# Designing a nanobody against a nucleotidyl transferase domain protein

The target is a polymerase nucleotidyl transferase domain-containing protein.

Target sequence: MDERVREIIKRIVEEADPDKVILFGSRAKGEGTKWSDYDICVLKSDRVKRNELEKRIYLKLFGIGVPVDIIVETMDRFEELKGNKFLIYHEIARYGRTIYEK

Starting nanobody, numbered sequentially along the chain: EVQLVESGGGVVQPGGSLRLSCAASGFTISDYNMYWYRQAAGIERELIASINRSGLIIYVDSVKGRFTISRDNSENTMYLQMNSLRAEDTGLYYCAKMAPNFRSGGGLYRYKFDVWGQGTLVTVSS

Here is the predicted structure of the unmutated complex.
Amino acid sequence: MDERVREIIKRIVEEADPDKVILFGSRAKGEGTKWSDYDICVLKSDRVKRNELEKRIYLKLFGIGVPVDIIVETMDRFEELKGNKFLIYHEIARYGRTIYEK
Amino acid sequence: EVQLVESGGGVVQPGGSLRLSCAASGFTISDYNMYWYRQAAGIERELIASINRSGLIIYVDSVKGRFTISRDNSENTMYLQMNSLRAEDTGLYYCAKMAPNFRSGGGLYRYKFDVWGQGTLVTVSS
């Protein structure tokens, strides 16, 4: 496991206490460069203020030295939306790599 | 055509100021996460500041309080105001757009590539 992925998991768990964390995008597909974003989906069972939690996680991860992009969603909403090919949740479900699960 | 062009670099004394510009064409700058990187001779580029598509601004500790990022959406341009410059700030400064995989609310962007400018040189010398 990549040292940066390990650090990302640590910081997200400390900030958000998530139920599941999924790496997606070019890095999950093995297509990324060292400059590519870490695209991270953070799933929680309980409803949260998604935008606020996304900002807190973004701030927590900034110091790892590469850009990140964060989407927070509930487990129920993710399950509902993952079949919709016009939403990112379809890509997350199909090509994402679970990097943390309670 | 998607392009970023940096300008505003130059030679300045320690303690001086410079303002860098990053002009974007072919896309709307406020739709994307935008970044400033710098590269000193012999080392890898380092991320120094960002403004994301929601307007959140972050700096690394070494520039916090001295550098200010801003953007002018009517000119489709991002800026980096650099004050209290030090010798260690010498380097080639790049702006970058990272391709988002998604919009707010989970919608997909179909246009998925990163863009780098050519860089503008900042030299801080006594």
């Amino acid at each position: 496991m990549d040292e940066r992925v390990r650090e990302i998991i640590k910081r997200i768990v400390e900030e958000a206490d998530p139920d599941k964390v999924i790496l997606f995008g070019s890095r999950a597909k093995g297509e990324g460069t060292k400059w590519s974003d870490y695209d991270i989906c953070v799933l929680k069972s309980d409803r949260v203020k998604r935008n606020e939690l996304e900002k807190r996680i973004y701030l927590k991860l900034f110091g790892i030295g590469v850009p990140v992009d964060i989407i927070v969603e509930t487990m129920d909403r993710f399950e509902e939306l993952k079949g919709n090919k016009f939403l990112i949740y379809h890509e997350i479900a199909r090509y994402g790599r679970t990097i943390y699960e309670k | 055509e998607v392009q970023l062009v940096e300008s505003g670099g130059g030679v300045v004394q320690p303690g001086g100021s410079l303002r860098l510009s990053c002009a974007a064409s072919g896309f709307t700058i406020s739709d994307y996460n935008m970044y400033w990187y710098r590269q000193a001779a012999g080392i890898e580029r380092e991320l120094i500041a960002s403004i994301n598509r929601s307007g959140l601004i972050i700096y690394v500790d070494s520039v916090k309080g001295r550098f200010t990022i801003s953007r002018d959406n009517s000119e489709n341009t991002m800026y980096l105001q650099m004050n209290s410059l030090r010798a260690e700030d010498t380097g080639l400064y790049y702006c970058a757009k990272m391709a988002p995989n998604f919009r707010s609310g989970g919608g997909l962007y179909r246009y998925k590539f990163d863009v780098w400018g050519q860089g503008t040189l900042v030299t801080v010398s006594s």

All structures and binding changes described here are computational predictions, not experimental observations.

Trial 1. From what the model says, changing the binder's Tyr35→Leu and Lys112→Thr likely diminishes binding sharply. In the starting design, Tyr35 in CDR1 rests against target Pro67, while Lys112 in CDR3 only grazes target Glu91. The variant cannot be placed reliably on the target. Aromatic rings pack well against proline, so losing the tyrosine is a plausible cause, although the paired changes cannot be separated.

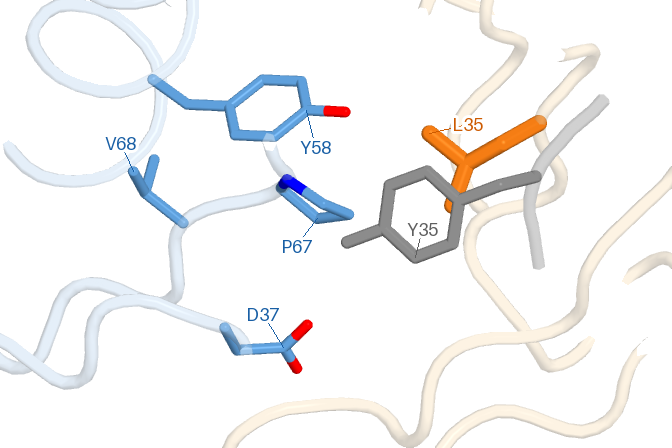
Binder Tyr35→Leu near target Asp37, Tyr58 and Pro67, with the old side chain in gray, the new one in orange and target residues in blue. Throughout, dashed lines are the polar contacts of just the one model drawn; the text counts only contacts that most of the models share.

Trial 2. Per the model, Pro100→Arg probably impairs recognition of the target severely. The binder's proline, in CDR3, makes only a glancing contact with target Asp69. An arginine might seem a natural partner for that acid, but no dependable complex emerges. So faint an original contact does not explain so large a loss.

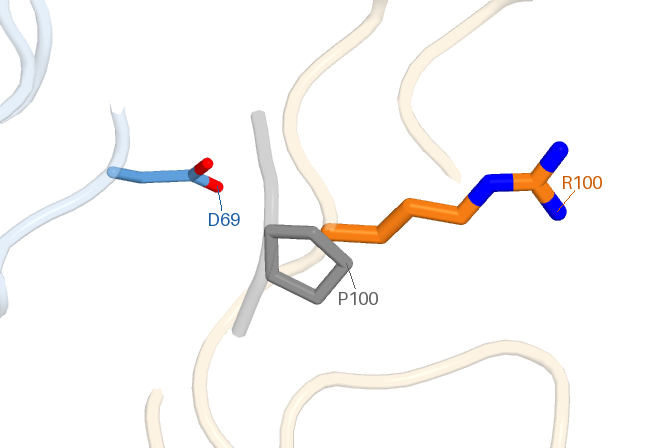
Binder Pro100→Arg beside target Asp69.

Trial 3. The predicted result for Ser50→Ala with Leu108→Gly is a setback. Binder Ser50, in CDR2, hydrogen-bonds to target Tyr58, and binder Leu108, in CDR3, lies against the target's hydrophobic run of Phe86, Leu87 and Ile88. Alanine has no hydroxyl to offer, and glycine has no side chain to cover that patch. Either loss could matter, and the variant's position on the target is uncertain.

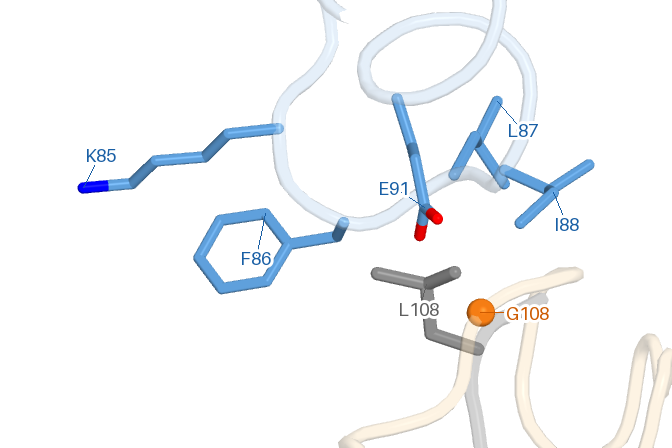
Binder Leu108→Gly, laid onto the earlier design's pose, near target Phe86, Leu87 and Ile88.

Trial 4. Where Phe102→Trp and Gly105→Ile are made, the binder's predicted affinity falls steeply. Both sit in CDR3. Phe102 nestles among target Phe24, Asp69, Ile71 and Ile88, while Gly105 just brushes target Leu87. Tryptophan may be too large for this mostly hydrophobic pocket, or isoleucine may restrict a bend that glycine allows. Without a trustworthy structure of the variant, both remain guesses.

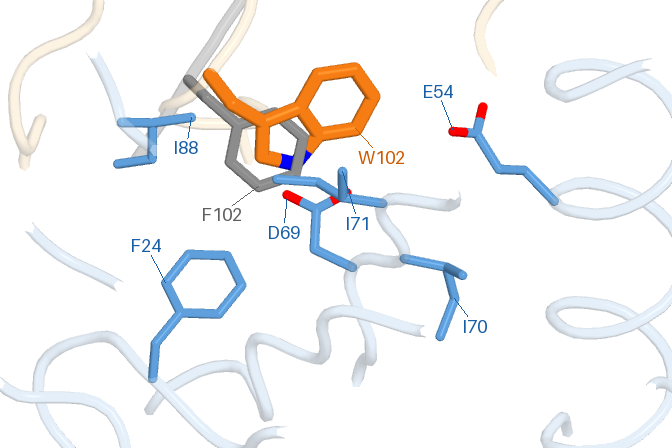
Binder Phe102→Trp among target Phe24, Asp69, Ile71 and Ile88.

Trial 5. From what the model says, Ile58→Leu with Leu108→Phe likely diminishes binding. Binder Ile58, in CDR2, meets Tyr58, Leu59 and Phe62 on a target helix, and binder Leu108 covers target Phe86, Leu87 and Ile88. Both replacements are still hydrophobic, yet the model finds no convincing way to seat the variant. This suggests that shape matters at one or both sites, beyond a simple need for nonpolar surface.

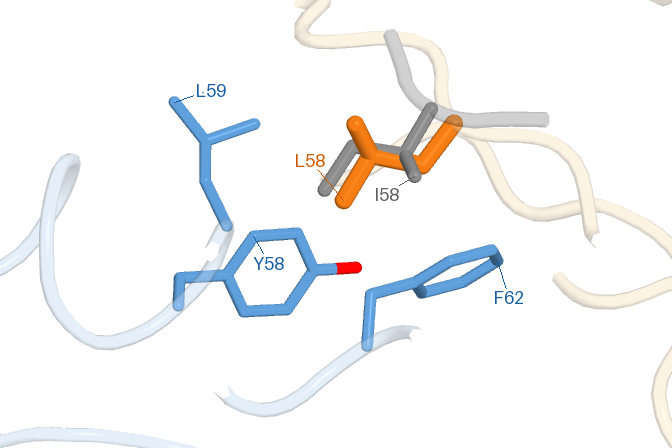
Binder Ile58→Leu beside target Tyr58, Leu59 and Phe62.

Trial 6. Per the model, Gly106→Ile with Leu108→Val probably does serious harm to recognition. The backbone of binder Gly106 hydrogen-bonds to the backbone of target Ile88, drawing CDR3 close to the patch that binder Leu108 covers. A branched side chain at 106 could obstruct that approach, and valine at 108 has less reach than leucine. The new contacts cannot be read with any confidence.

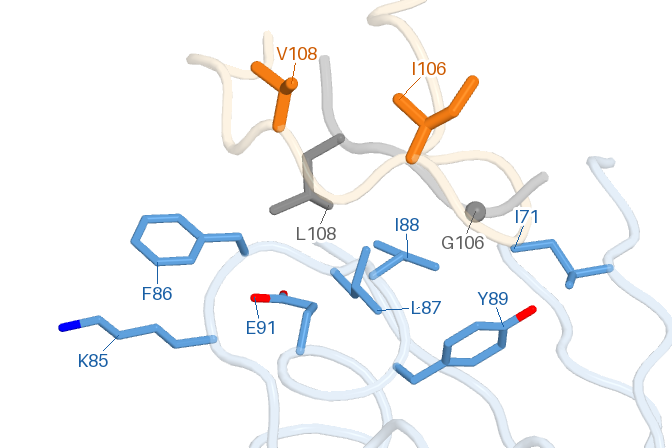
Binder Gly106→Ile and Leu108→Val near target Phe86, Leu87, Ile88 and Glu91.

Trial 7. The predicted result for Ile58→Ala is an improvement. The binder's isoleucine lies against target Tyr58, Leu59 and Phe62, whereas alanine reaches only Phe62. Elsewhere, target Pro67 loses its contact with binder Met98 and gains one with the binder's framework Leu47. Reduced contact does not by itself explain a gain, but a smaller side chain may let CDR2 settle more comfortably against the helix. This becomes the best design so far, and Ala58 is carried forward.

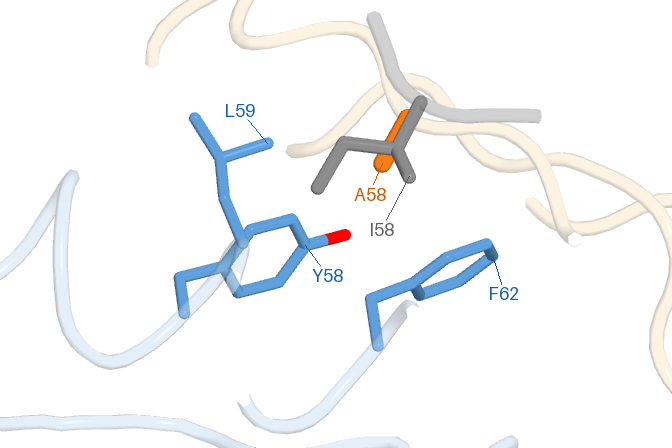
Binder Ile58→Ala beside target Tyr58, Leu59 and Phe62.

Trial 8. Where Leu56→Lys and Gly107→Asp are made, modelled affinity drops far below that of the best design so far. Binder Leu56, in CDR2, leans on target Lys55, Tyr58 and Leu59, and binder Gly107, in CDR3, skims target Phe86 and Leu87. The variant has no well-defined binding mode. The new lysine may be repelled by target Lys55, and the aspartate may be costly to place beside hydrophobic side chains.

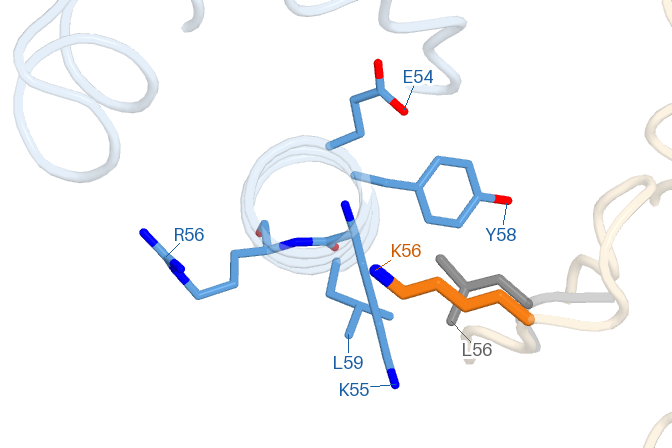
Binder Leu56→Lys, laid onto the earlier design's pose, near target Lys55, Tyr58 and Leu59.

Trial 9. From what the model says, Phe102→Gln with Leu108→Ile likely weakens binding. The binder's phenylalanine fills the pocket around target Phe24 and Ile71, and its leucine covers the neighboring patch, but each replacement merely grazes target Ile88. The salt bridge from binder Arg53 to target Asp69 disappears, as does the backbone bond from binder Gly106 to target Ile88. A new salt bridge between binder Arg103 and target Glu54 apparently cannot compensate. Polar glutamine is probably a poor match for the pocket, though isoleucine may share the blame.

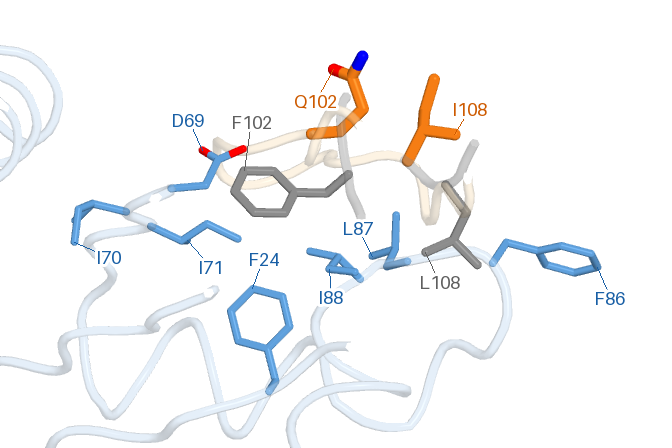
Binder Phe102→Gln and Leu108→Ile near target Phe24, Ile71, Phe86 and Ile88.

Trial 10. Per the model, Tyr35→Asp probably impairs recognition severely. In the best design so far, binder Tyr35 hydrogen-bonds to target Asp37 and sits against target Phe62 and Pro67. The variant yields no reliable complex, but here the loss traces to a single change. The likely reason is that aspartate removes the ring's packing surface while putting a negative charge near the target's own Asp37.

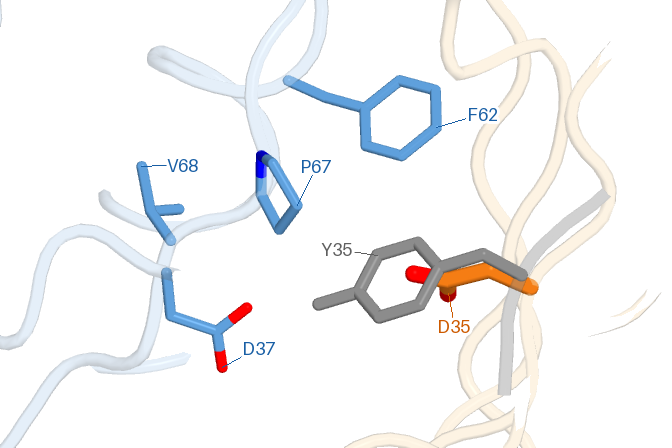
Binder Tyr35→Asp near target Asp37, Phe62 and Pro67.

Trial 11. The predicted result for Phe102→Leu with Leu108→Ile is a setback. Binder Leu102 still meets target Phe24, Ile71 and Ile88 but no longer packs against Asp69, which also loses its salt bridge to binder Arg53. Binder Ile108 keeps no consistent hold on the target, suggesting that branching close to the backbone suits this spot poorly. Binder Ala58 gains contact with target Tyr58, and binder Asp61 gains packing and a backbone hydrogen bond with target Gly63, but these do not appear to offset the losses.

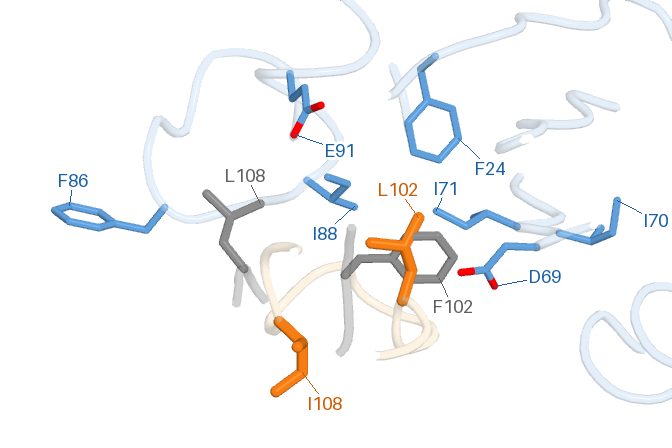
Binder Phe102→Leu and Leu108→Ile near target Phe24, Asp69, Ile71 and Ile88.

Trial 12. Where Ser50→Trp and Leu56→Gln are made, expected affinity plunges. Binder Ser50 hydrogen-bonds to target Tyr58 and tucks against target Phe62, while binder Leu56 covers target Lys55, Tyr58 and Leu59. The model cannot settle on a placement for the variant. Tryptophan may crowd the helix from a space suited to serine, and glutamine may be too polar to stand in for leucine.

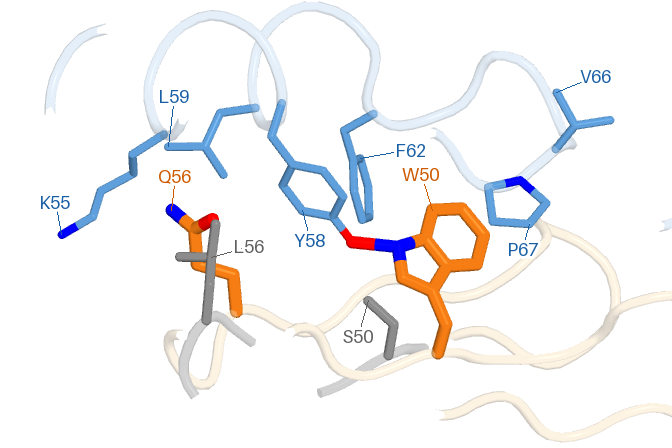
Binder Ser50→Trp and Leu56→Gln near target Lys55, Tyr58, Leu59 and Phe62.

Trial 13. From what the model says, Leu56→Val with Phe102→Leu likely diminishes binding. Binder Val56 preserves the contacts with target Lys55, Tyr58 and Leu59. Binder Leu102, however, gives up the phenylalanine's packing and only brushes target Ile88, and binder Leu108 loses its contact with target Leu87. The contacts point toward position 102, where leucine lacks a broad, flat ring, although this trial does not isolate it.

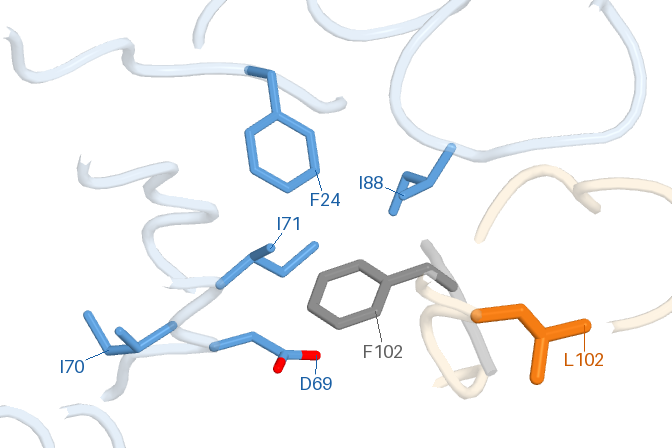
Binder Phe102→Leu among target Phe24, Asp69, Ile71 and Ile88.

Trial 14. Per the model, Asn52→Thr with Leu56→Val probably enhances recognition of the target. Binder Asn52, in CDR2, hardly reaches target Tyr58, whereas threonine packs against it, perhaps because its methyl group suits the aromatic ring. Binder Val56 again holds target Lys55, Tyr58 and Leu59, and target Pro67 trades its contact with binder Leu47 for one with binder Met98. The credit belongs to the pair, and both changes join Ala58 in the best design so far.

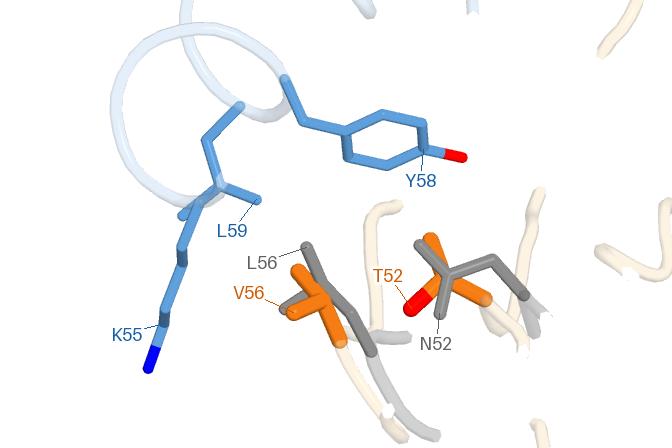
Binder Leu56→Val and Asn52→Thr beside target Lys55, Tyr58 and Leu59.

Trial 15. The predicted result for Pro100→Arg with Gly107→Ile is an improvement. Binder Arg100 has no lasting contact with the target, where proline grazed target Asp37 and Asp69, and binder Ile107 skims target Phe86 and Leu87 much as glycine did. The gains appear nearby: binder Leu108 forms a backbone hydrogen bond with target Phe86, and binder Arg110 makes a salt bridge with target Glu91. The changes may therefore work by reshaping CDR3. Pro100→Arg alone fares badly in trial 2, so its effect seems to depend on Ile107, the CDR2 changes or both. The pair is carried forward.

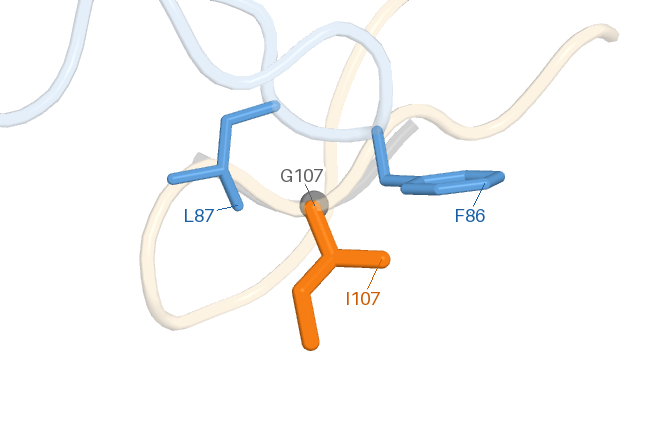
Binder Gly107→Ile beside target Phe86 and Leu87.

Trial 16. Where Asn33→Ser and Leu108→Val are made, computed affinity falls sharply. Binder Asn33, in CDR1, has only light contact with target Val68 and Asp69. Binder Leu108 is far more engaged, with its backbone bonded to target Phe86 and further contacts with target Leu87, Ile88 and Glu91. Shorter valine may fail to support that arrangement, but the variant's structure is too uncertain to tell, and the serine could contribute.

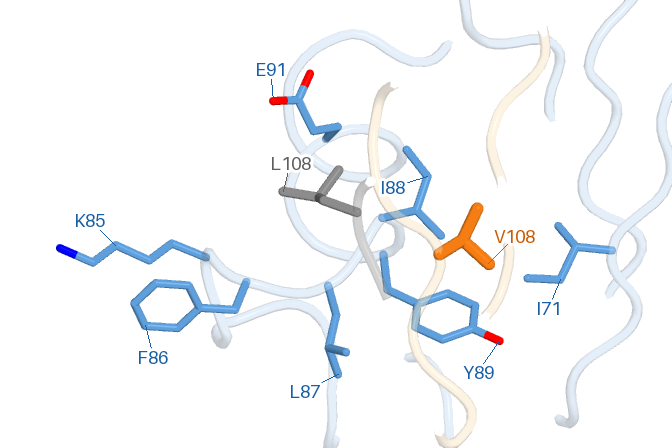
Binder Leu108→Val, laid onto the earlier design's pose, near target Phe86, Leu87, Ile88 and Glu91.

The best design overall comes from trial 15 and carries Asn52→Thr, Leu56→Val, Ile58→Ala, Pro100→Arg and Gly107→Ile. It is predicted to bind far better than the starting nanobody, with moderate confidence in the modelled interface.

Final sequence: EVQLVESGGGVVQPGGSLRLSCAASGFTISDYNMYWYRQAAGIERELIASITRSGVIAYVDSVKGRFTISRDNSENTMYLQMNSLRAEDTGLYYCAKMARNFRSGGILYRYKFDVWGQGTLVTVSS

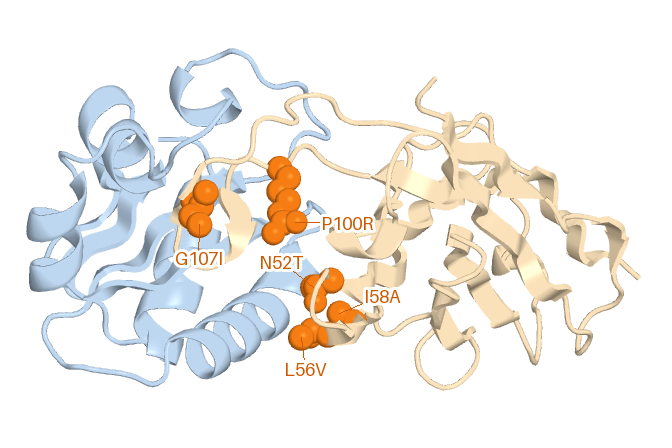
The whole final complex, with the target in pale blue, the binder in pale orange and the side chains that differ from the start as orange spheres.

What does this target want from a binder? In CDR3, the predictions favor Phe102 in the pocket formed by target Phe24, Asp69, Ile71 and Ile88, along with Gly106 and Leu108 to pair backbones with target Ile88 and Phe86. Every variant that alters one of these binder residues does worse, though always with a second change present. Arg100 and Ile107 are favored as a pair in the final setting, where binder Arg110 reaches target Glu91.

Along the target helix from Lys55 to Phe62, the predictions favor compact, uncharged binder side chains: Ser50 for its hydrogen bond, Thr52 and Val56 for packing, and Ala58, the only gain traced to a single change. In CDR1, they favor keeping the aromatic Tyr35 against target Pro67.

Other contacts appear in both the starting and final designs but are never tested directly. Binder Arg53 and Asn101 meet target Asp69 and Asp39, respectively. In the binder's framework, Glu44 pairs with target Lys34, while Arg45 and Trp116 lie against target Trp35.

The predictions argue against aspartate at binder position 35 and, less directly, against lysine or glutamine at 56, aspartate at 107, bulky residues at 50 or 106, and even conservative swaps at 102 and 108.